The target is a 4Fe-4S ferredoxin-type domain-containing protein from Chlorobiaceae.

Target sequence: MPREEIPWFPVIKPELCNGCGDCKVLCKPGVFELGEPDPTGIHRPKLIVAHPMNCLVLCDRCVPICTSGAIVLPKKEDFEKYVEYLD

Starting nanobody, numbered sequentially along its chain: EVQLVESGGGLVQPGGSLRLSCAASGFTFENHTMSWVRQAPGKGLEWVATIRRLLNAADYVDSVKGRFTISRDNAKKSLYLQMNSLRAEDTAVYYCAKESHHYPYDYSRGQGTLVTVSS

This is the structural model for those sequences.
């Protein structure tokens, strides 16, 4: 099954993101990138999910590192049928 | 209370170098991602660089990549910006900035240090 047919990837709630970038540092597959510059110039850029298909199916390591709660993933139980395609 | 005190600014010729320092107090420095922002005369603020608490990973605005290096010393509670190959457009007041890691977000910056790049 092609990876792009499996809707497993994080979503960032931007109102909760402070731009700390811990998710970007953690995620070796490179799912997250810096977003647009802050319009006021005061704040560091927030993070965006730039490459959702780089996310490893059933990987959820970014959730606990994001202590602000900005990162949401689907329920693992809805994706157990895809486990046999994972290395 | 949170205090951020920038230093190391001055007058430098194009192509020159400066190293900015920021002394931090009043918070657990090592638990925070830290940033430099700058404000050119008559312009708005511009984010310059961020150094993260994890692995000291850094990101930069495109215009300074390869010329500026952000670093930190957690034991000295200090943030640094090494600025090389300076250009006239780098002229600005440079601020050390702290944003809280947790919601609700708090923002603090110091009074700034002036960097002037001119012949």
């Amino acid at each position: 099954m092609p990876r792009e047919e499996i809707p497993w990837f994080p979503v960032i709630k931007p109102e909760l993101c402070n731009g700390c970038g811990d998710c970007k540092v953690l995620c070796k597959p490179g799912v997250f990138e810096l977003g647009e510059p802050d319009p006021t110039g005061i704040h560091r850029p927030k993070l965006i999910v730039a490459h959702p298909m780089n996310c490893l199916v059933l990987c959820d390591r970014c959730v606990p590192i994001c202590t602000s709660g900005a990162i949401v993933l689907p329920k693992k139980e809805d994706f157990e049928k895809y486990v046999e395609y994972l290395d | 209370e949170v205090q951020l005190v920038e230093s190391g600014g001055g007058l430098v010729q194009p192509g020159g170098s400066l190293r900015l320092s920021c002394a931090a107090s009043g918070f657990t420095f090592e638990n925070h991602t830290m940033s430099w922002v700058r404000q050119a005369p008559g312009k708005g603020l511009e984010w310059v660089a961020t150094i993260r608490r994890l692995l000291n990973a850094a990101d930069y605005v495109d215009s300074v990549k390869g010329r500026f290096t952000i670093s930190r010393d957690n034991a000295k509670k200090s943030l640094y910006l090494q600025m090389n190959s300076l250009r006239a457009e780098d002229t600005a007041v440079y601020y050390c900035a702290k944003e809280s890691h947790h919601y609700p977000y708090d923002y603090s910056r110091g009074q700034g240090t002036l960097v002037t790049v001119s012949s």

Every structure and outcome described here is a computed prediction, and none comes from a binding experiment.

What happens on mutating the binder's tyrosine 107 to asparagine? Tyr107, in CDR3, lies against the target's Ile42 and His43 and hydrogen bonds to the Ile42 backbone.

The design comes out behind in the prediction, with no reliable binding pose. A short, polar amide probably cannot replace the ring's nonpolar contact with Ile42. The starting nanobody remains the template, the best design so far, on which new mutations are made.

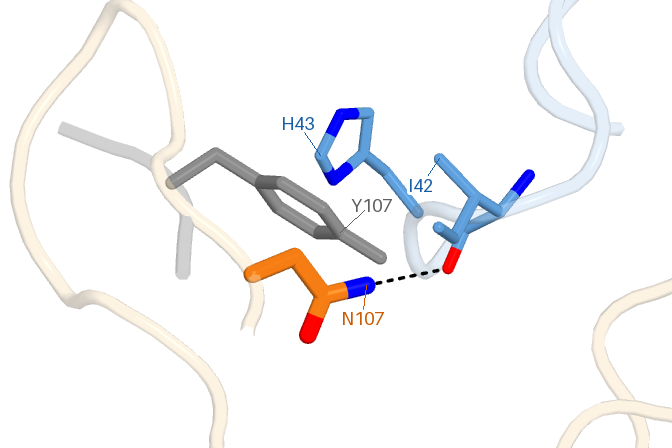
Tyrosine 107 to asparagine, with the old side chain in gray, the new one in orange, and the target's Ile42 and His43 in blue. Dashes in these pictures mark polar contacts in a single prediction; some don't hold up in repeat predictions, and the text doesn't count them.

How does the binder respond to threonine 50 to tyrosine together with serine 100 to glutamate? Thr50, in CDR2, grazes the target's Arg44, while the backbone of Ser100, in CDR3, hydrogen bonds to the target's Asn18.

The modelled interaction gets much weaker, and the pair is dropped. The binder's placement becomes uncertain. Either the added bulk or the new charge could be responsible.

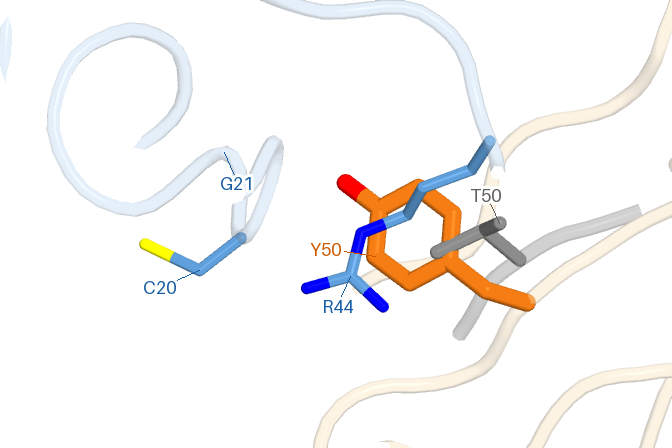
Threonine 50 to tyrosine, near the target's Cys20, Gly21 and Arg44.

What about histidine 32 to asparagine with leucine 54 to isoleucine? His32, in CDR1, has no steady contact, whereas Leu54, in CDR2, rests against the target's Asp22, Val25 and Ile65.

Predicted affinity is about the same, so the template stays. Ile54 still meets Asp22 and Val25 but no longer reaches Ile65, which suggests that the exact shape of this side chain matters little.

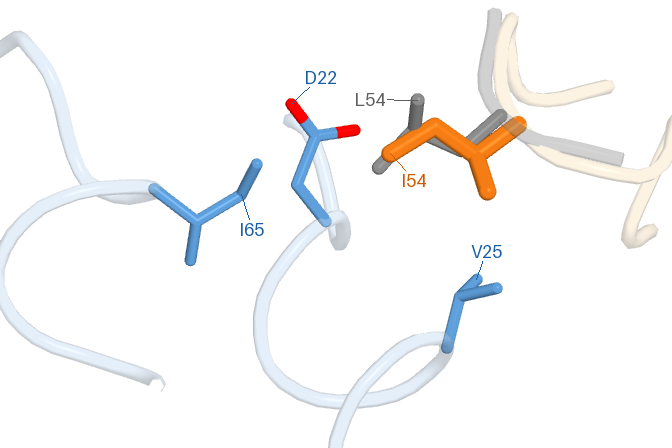
Leucine 54 to isoleucine, beside the target's Asp22, Val25 and Ile65.

What follows from leucine 55 to isoleucine plus tyrosine 103 to asparagine? Leu55, in CDR2, touches the target's Val25, and Tyr103, in CDR3, has no consistent partner on the target.

This design is expected to be a far weaker binder and is set aside. No dependable pose emerges. Isoleucine's branching near the backbone might disturb CDR2, or Tyr103 might support the shape of CDR3, but the effects cannot be separated.

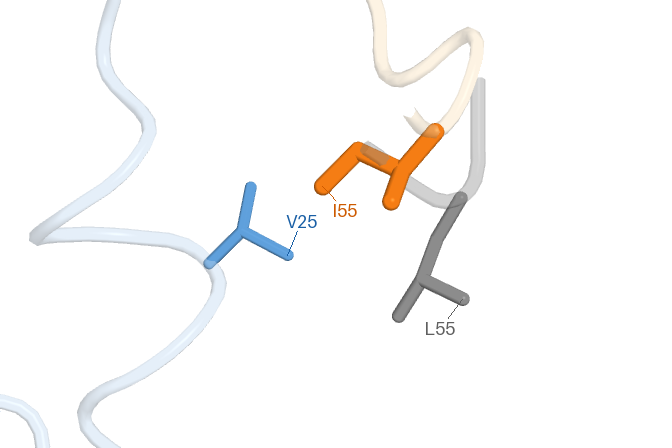
Leucine 55 to isoleucine, with the target's Val25.

How do serine 35 to leucine and arginine 53 to tyrosine fare together? Ser35, in CDR1, only brushes the target's Arg44, and Arg53, in CDR2, forms a salt bridge with the target's Asp22.

They come out far behind in the prediction, and neither is kept. With no trustworthy pose to inspect, crowding near Arg44 and loss of the charge pair are both plausible causes.

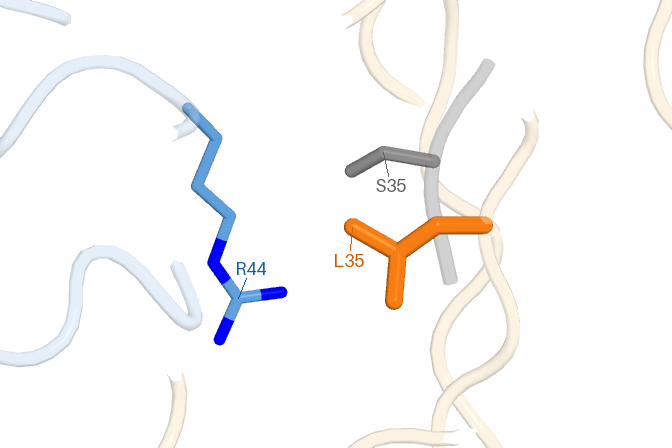
Serine 35 to leucine, next to the target's Arg44.

What does serine 35 to tryptophan do on its own? The template's small serine sits just within reach of the target's Arg44.

The mutation is expected to reduce affinity, so Ser35 stays. The complex has no well-defined arrangement, possibly because there is too little room here for a large ring system.

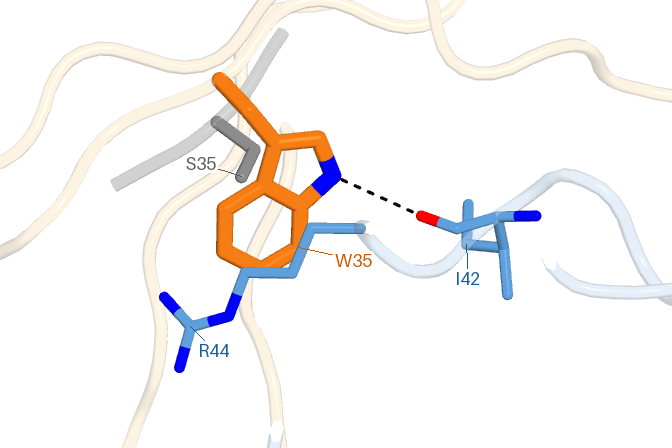
Serine 35 to tryptophan, with the target's Ile42 and Arg44.

Where does threonine 33 to methionine, combined with tyrosine 107 to valine, lead? Thr33, in CDR1, leans on the target's Arg44. Tyr107 contacts the target's Ile42 and His43 and bonds to the Ile42 backbone.

The design comes out level in the prediction and is not adopted. Met33 touches the target's Cys20 as well as Arg44, while Val107 and the binder's Val37 both meet Ile42. In CDR3, Ser100 loses its bond to the target's Asn18, and His101 parts from Cys20. Gains may offset losses, and valine may preserve a nonpolar contact that asparagine could not.

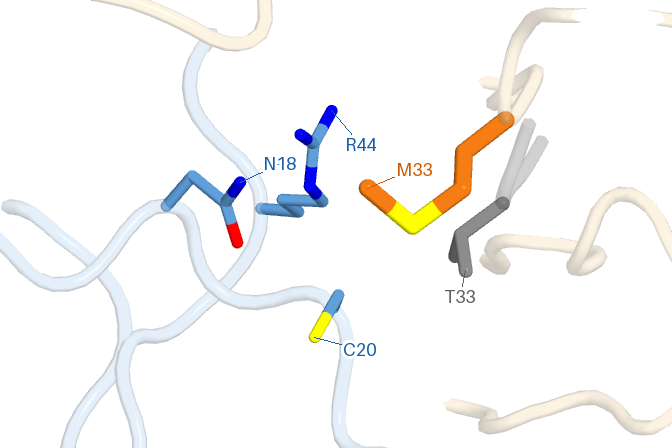
Threonine 33 to methionine, among the target's Asn18, Cys20 and Arg44.

What is the effect of arginine 52 to glycine with histidine 101 to glycine? Arg52, in CDR2, lies along the target's Cys20 and Gly21 and hydrogen bonds to the Cys20 backbone. His101, in CDR3, touches Cys20, bonds to the target's Asp22, and uses its backbone to bond to Asn18.

The modelled interaction gets weaker, leaving the template as it is. The pose is unresolved. Glycines remove side-chain contacts and may loosen both loops, though neither mutation can be singled out.

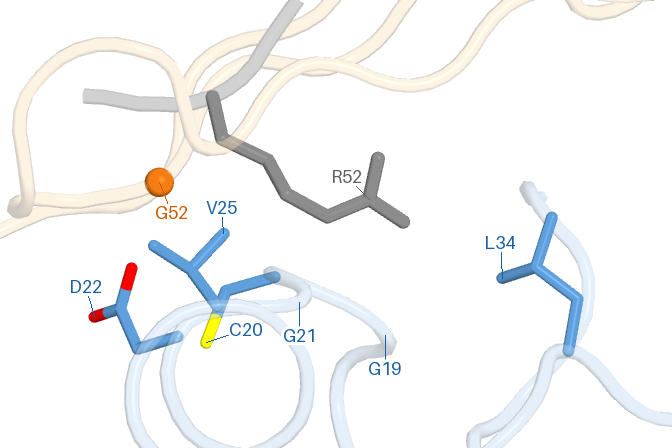
Arginine 52 to glycine, with target residues including Cys20, Gly21 and Asp22.

How does threonine 33 to aspartate work alongside leucine 54 to isoleucine? On the target, Thr33 touches Arg44, and Leu54 touches Asp22, Val25 and Ile65.

The pair is expected to enhance affinity, and this design becomes the template. Asp33 keeps the contact with Arg44 and adds a salt bridge to it, while Ile54 only skims Asp22. The binder's Leu55 and Glu99 lose hold of the target's Val25 and His43, respectively. The new charge pair is a likely explanation, since Ile54 appeared earlier in a neutral design, but Asp33 is not tested alone.

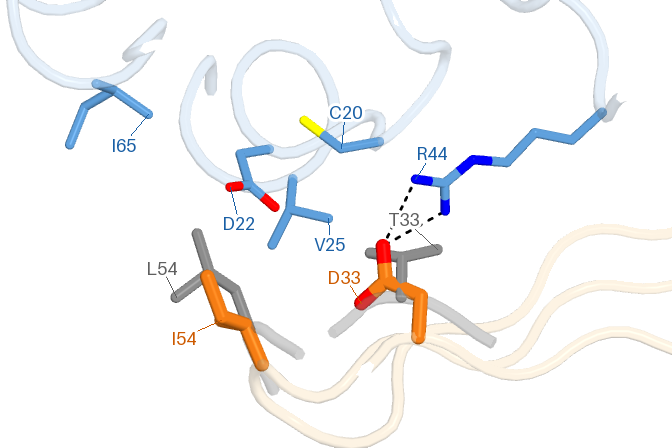
Threonine 33 to aspartate and leucine 54 to isoleucine, with the target's Cys20, Asp22, Val25, Arg44 and Ile65.

What comes of glutamate 99 to tyrosine? In the new template, this CDR3 residue sits against the target's Arg44 and also forms a salt bridge with it.

Expected affinity hardly moves, and Glu99 is retained. Tyr99 stays against Arg44 and hydrogen bonds to the backbone of the target's Ile42. The binder's Ile54 gains contact with the target's Asp22 and Leu26, and its Pro104 with Asn18. These additions may compensate for the missing salt bridge.

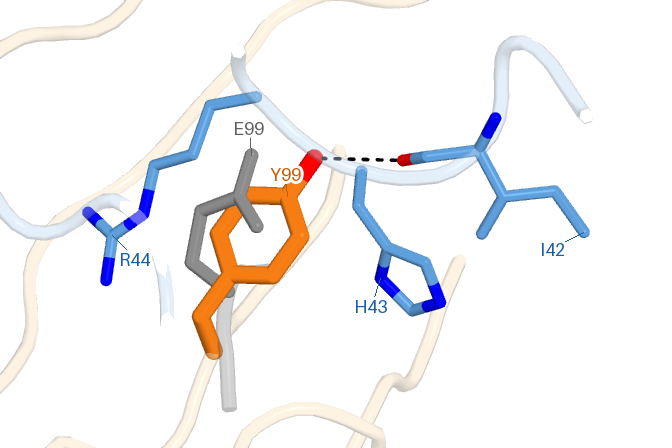
Glutamate 99 to tyrosine, beside the target's Ile42, His43 and Arg44.

How does arginine 53 to serine compare with the template? Arg53 pairs its positive charge with the target's Asp22.

The result is expected to be a weaker binder, so the arginine stays. Ser53 finds no lasting partner, and neighboring Arg52 no longer lies snugly against the target's Cys20 and Gly21. Serine, short and uncharged, presumably cannot bridge the gap that arginine spans.

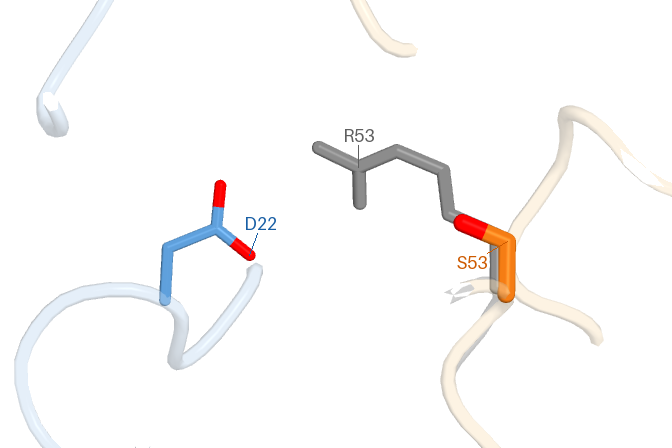
Arginine 53 to serine, with the target's Asp22.

What does histidine 32 to asparagine do by itself? His32 makes no persistent contact with the target.

The prediction is essentially unchanged, and the template keeps its histidine. Asn32 does not engage the target either. This supports reading the earlier pairing with Ile54 as two neutral mutations.

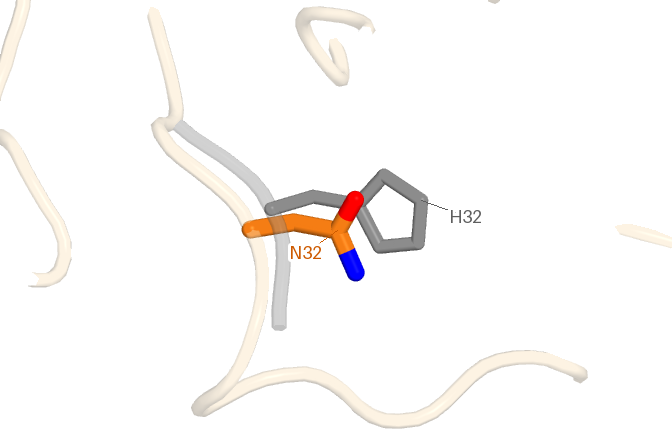
Histidine 32 to asparagine, with no target residue close enough to draw.

What happens with tyrosine 105 to tryptophan? In this template, Tyr105 of CDR3 rests on the target's Asn18 and His43.

The modelled interaction is about as strong as before, and the mutation is not carried forward. Trp105 has no stable contact with the target, so the tyrosine's contacts may contribute little in this pose.

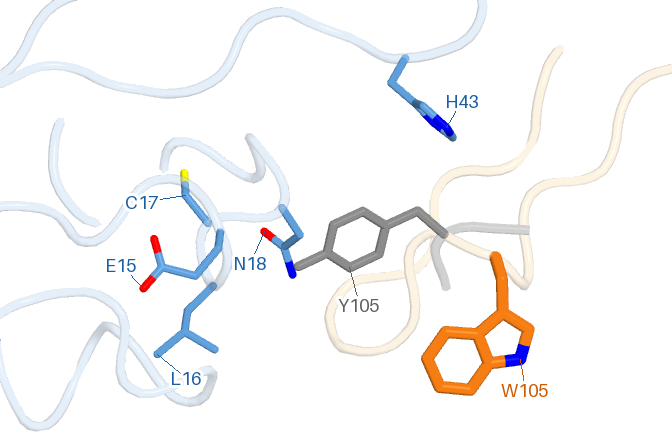
Tyrosine 105 to tryptophan, near the target's Glu15, Leu16, Cys17, Asn18 and His43.

How does arginine 52 to serine fare? Arg52 covers the target's Cys20 and Gly21 and hydrogen bonds to the Cys20 backbone.

This design comes out far ahead in the prediction and becomes the template. Ser52 still touches Cys20 and now hydrogen bonds to the target's Asp22, and the pose shifts. The binder's Trp47 gains contact with the target's His43, and its Thr50 with Arg44, while its Leu45 leaves Gly41. Arg53 trades its salt bridge with Asp22 for a hydrogen bond to the target's Thr67.

A small hydroxyl side chain may let the surfaces settle together while holding Asp22. Glycine offers no such hydroxyl, though the earlier Gly52 design also lacked His101, which clouds the comparison.

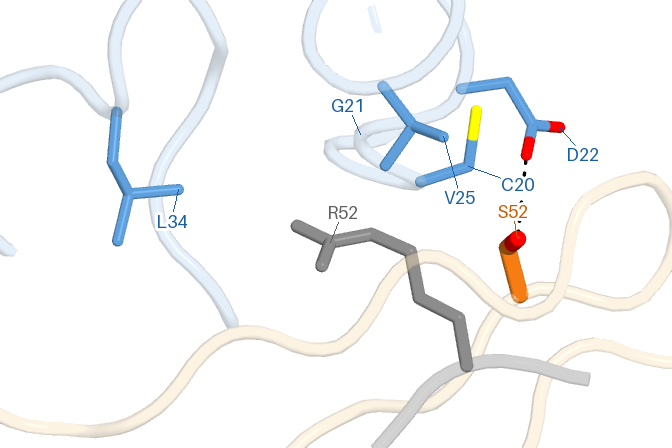
Arginine 52 to serine, with the target's Cys20, Gly21, Asp22, Val25 and Leu34.

What about tyrosine 105 to histidine? In the shifted pose, Tyr105 hydrogen bonds to the backbone of the target's Leu16 and lies against Cys17 and Asn18.

There is no clear change in predicted affinity, so Tyr105 remains. His105 keeps only the Asn18 contact, again suggesting that this position tolerates different aromatic rings.

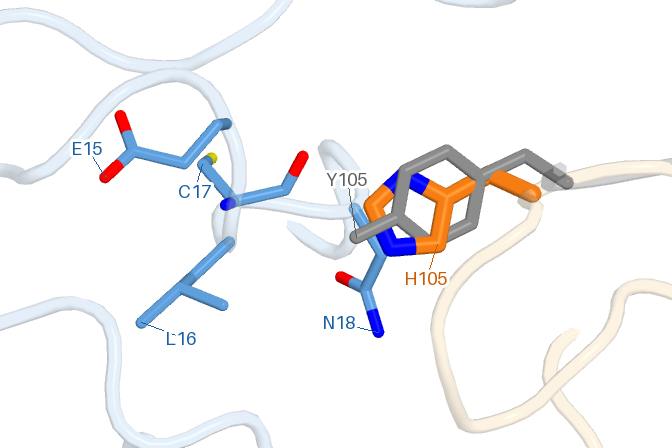
Tyrosine 105 to histidine, beside the target's Glu15, Leu16, Cys17 and Asn18.

What is the effect of leucine 55 to asparagine? Leu55 now nestles among the target's Asp22, Val25, Leu26 and Ile65, with its backbone hydrogen bonded to Asp22.

The mutation is expected to reduce affinity and is discarded. Asn55 makes only glancing contact with Val25, and the pose moves. The binder's Ser52 loses Cys20 and Asp22, while its Asp33 fits less closely against Arg44 and approaches the like-charged Asp22. New contacts from framework Val37 and Trp47 to the target's Ile42 and Leu34 apparently do not compensate. A polar amide is probably a poor match for the largely hydrophobic patch that leucine covers.

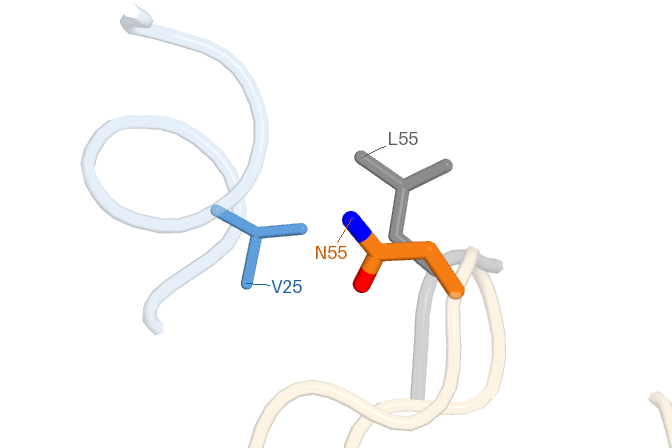
Leucine 55 to asparagine near the target's Val25, with the old binder laid onto the new pose.

The best design overall carries threonine 33 to aspartate, arginine 52 to serine and leucine 54 to isoleucine. Its interface is modelled with confidence, and it is expected to be a much stronger binder than the starting nanobody.

Its sequence: EVQLVESGGGLVQPGGSLRLSCAASGFTFENHDMSWVRQAPGKGLEWVATISRILNAADYVDSVKGRFTISRDNAKKSLYLQMNSLRAEDTAVYYCAKESHHYPYDYSRGQGTLVTVSS

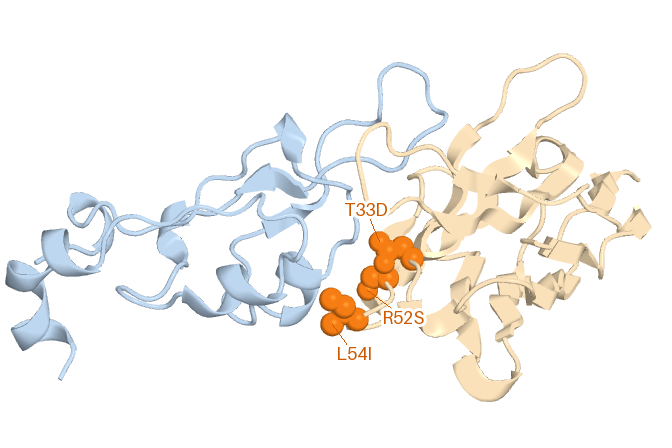
The whole final complex, with the target in pale blue, the binder in pale orange and the side chains that differ from the start as orange spheres.

Against this target, the predictions favor a binder with a small hydrogen-bonding side chain at position 52, facing the target's Cys20 and Asp22, and a leucine at 55 to cover Val25, Leu26 and Ile65. They also appear to favor an acidic residue at 33 opposite the target's Arg44, and a long, polar arginine at 53 that can reach Asp22 or Thr67. Around these, the binder's Leu45, Trp47 and Tyr107 supply nonpolar surface for the target's loop from Gly41 to Pro45, and its Asp59 pairs with the target's Lys24, although positions 45, 47 and 59 are untested.

Binder positions 32, 54, 99 and 105 seem to tolerate the mutations tried. The predictions argue against asparagine at 55 or 107, serine at 53, a return to arginine at 52, and bulk at 35. Tyrosine at 50, isoleucine at 55, glutamate at 100, glycine at 101 and asparagine at 103 also warrant caution, though each comes out behind only as part of a pair.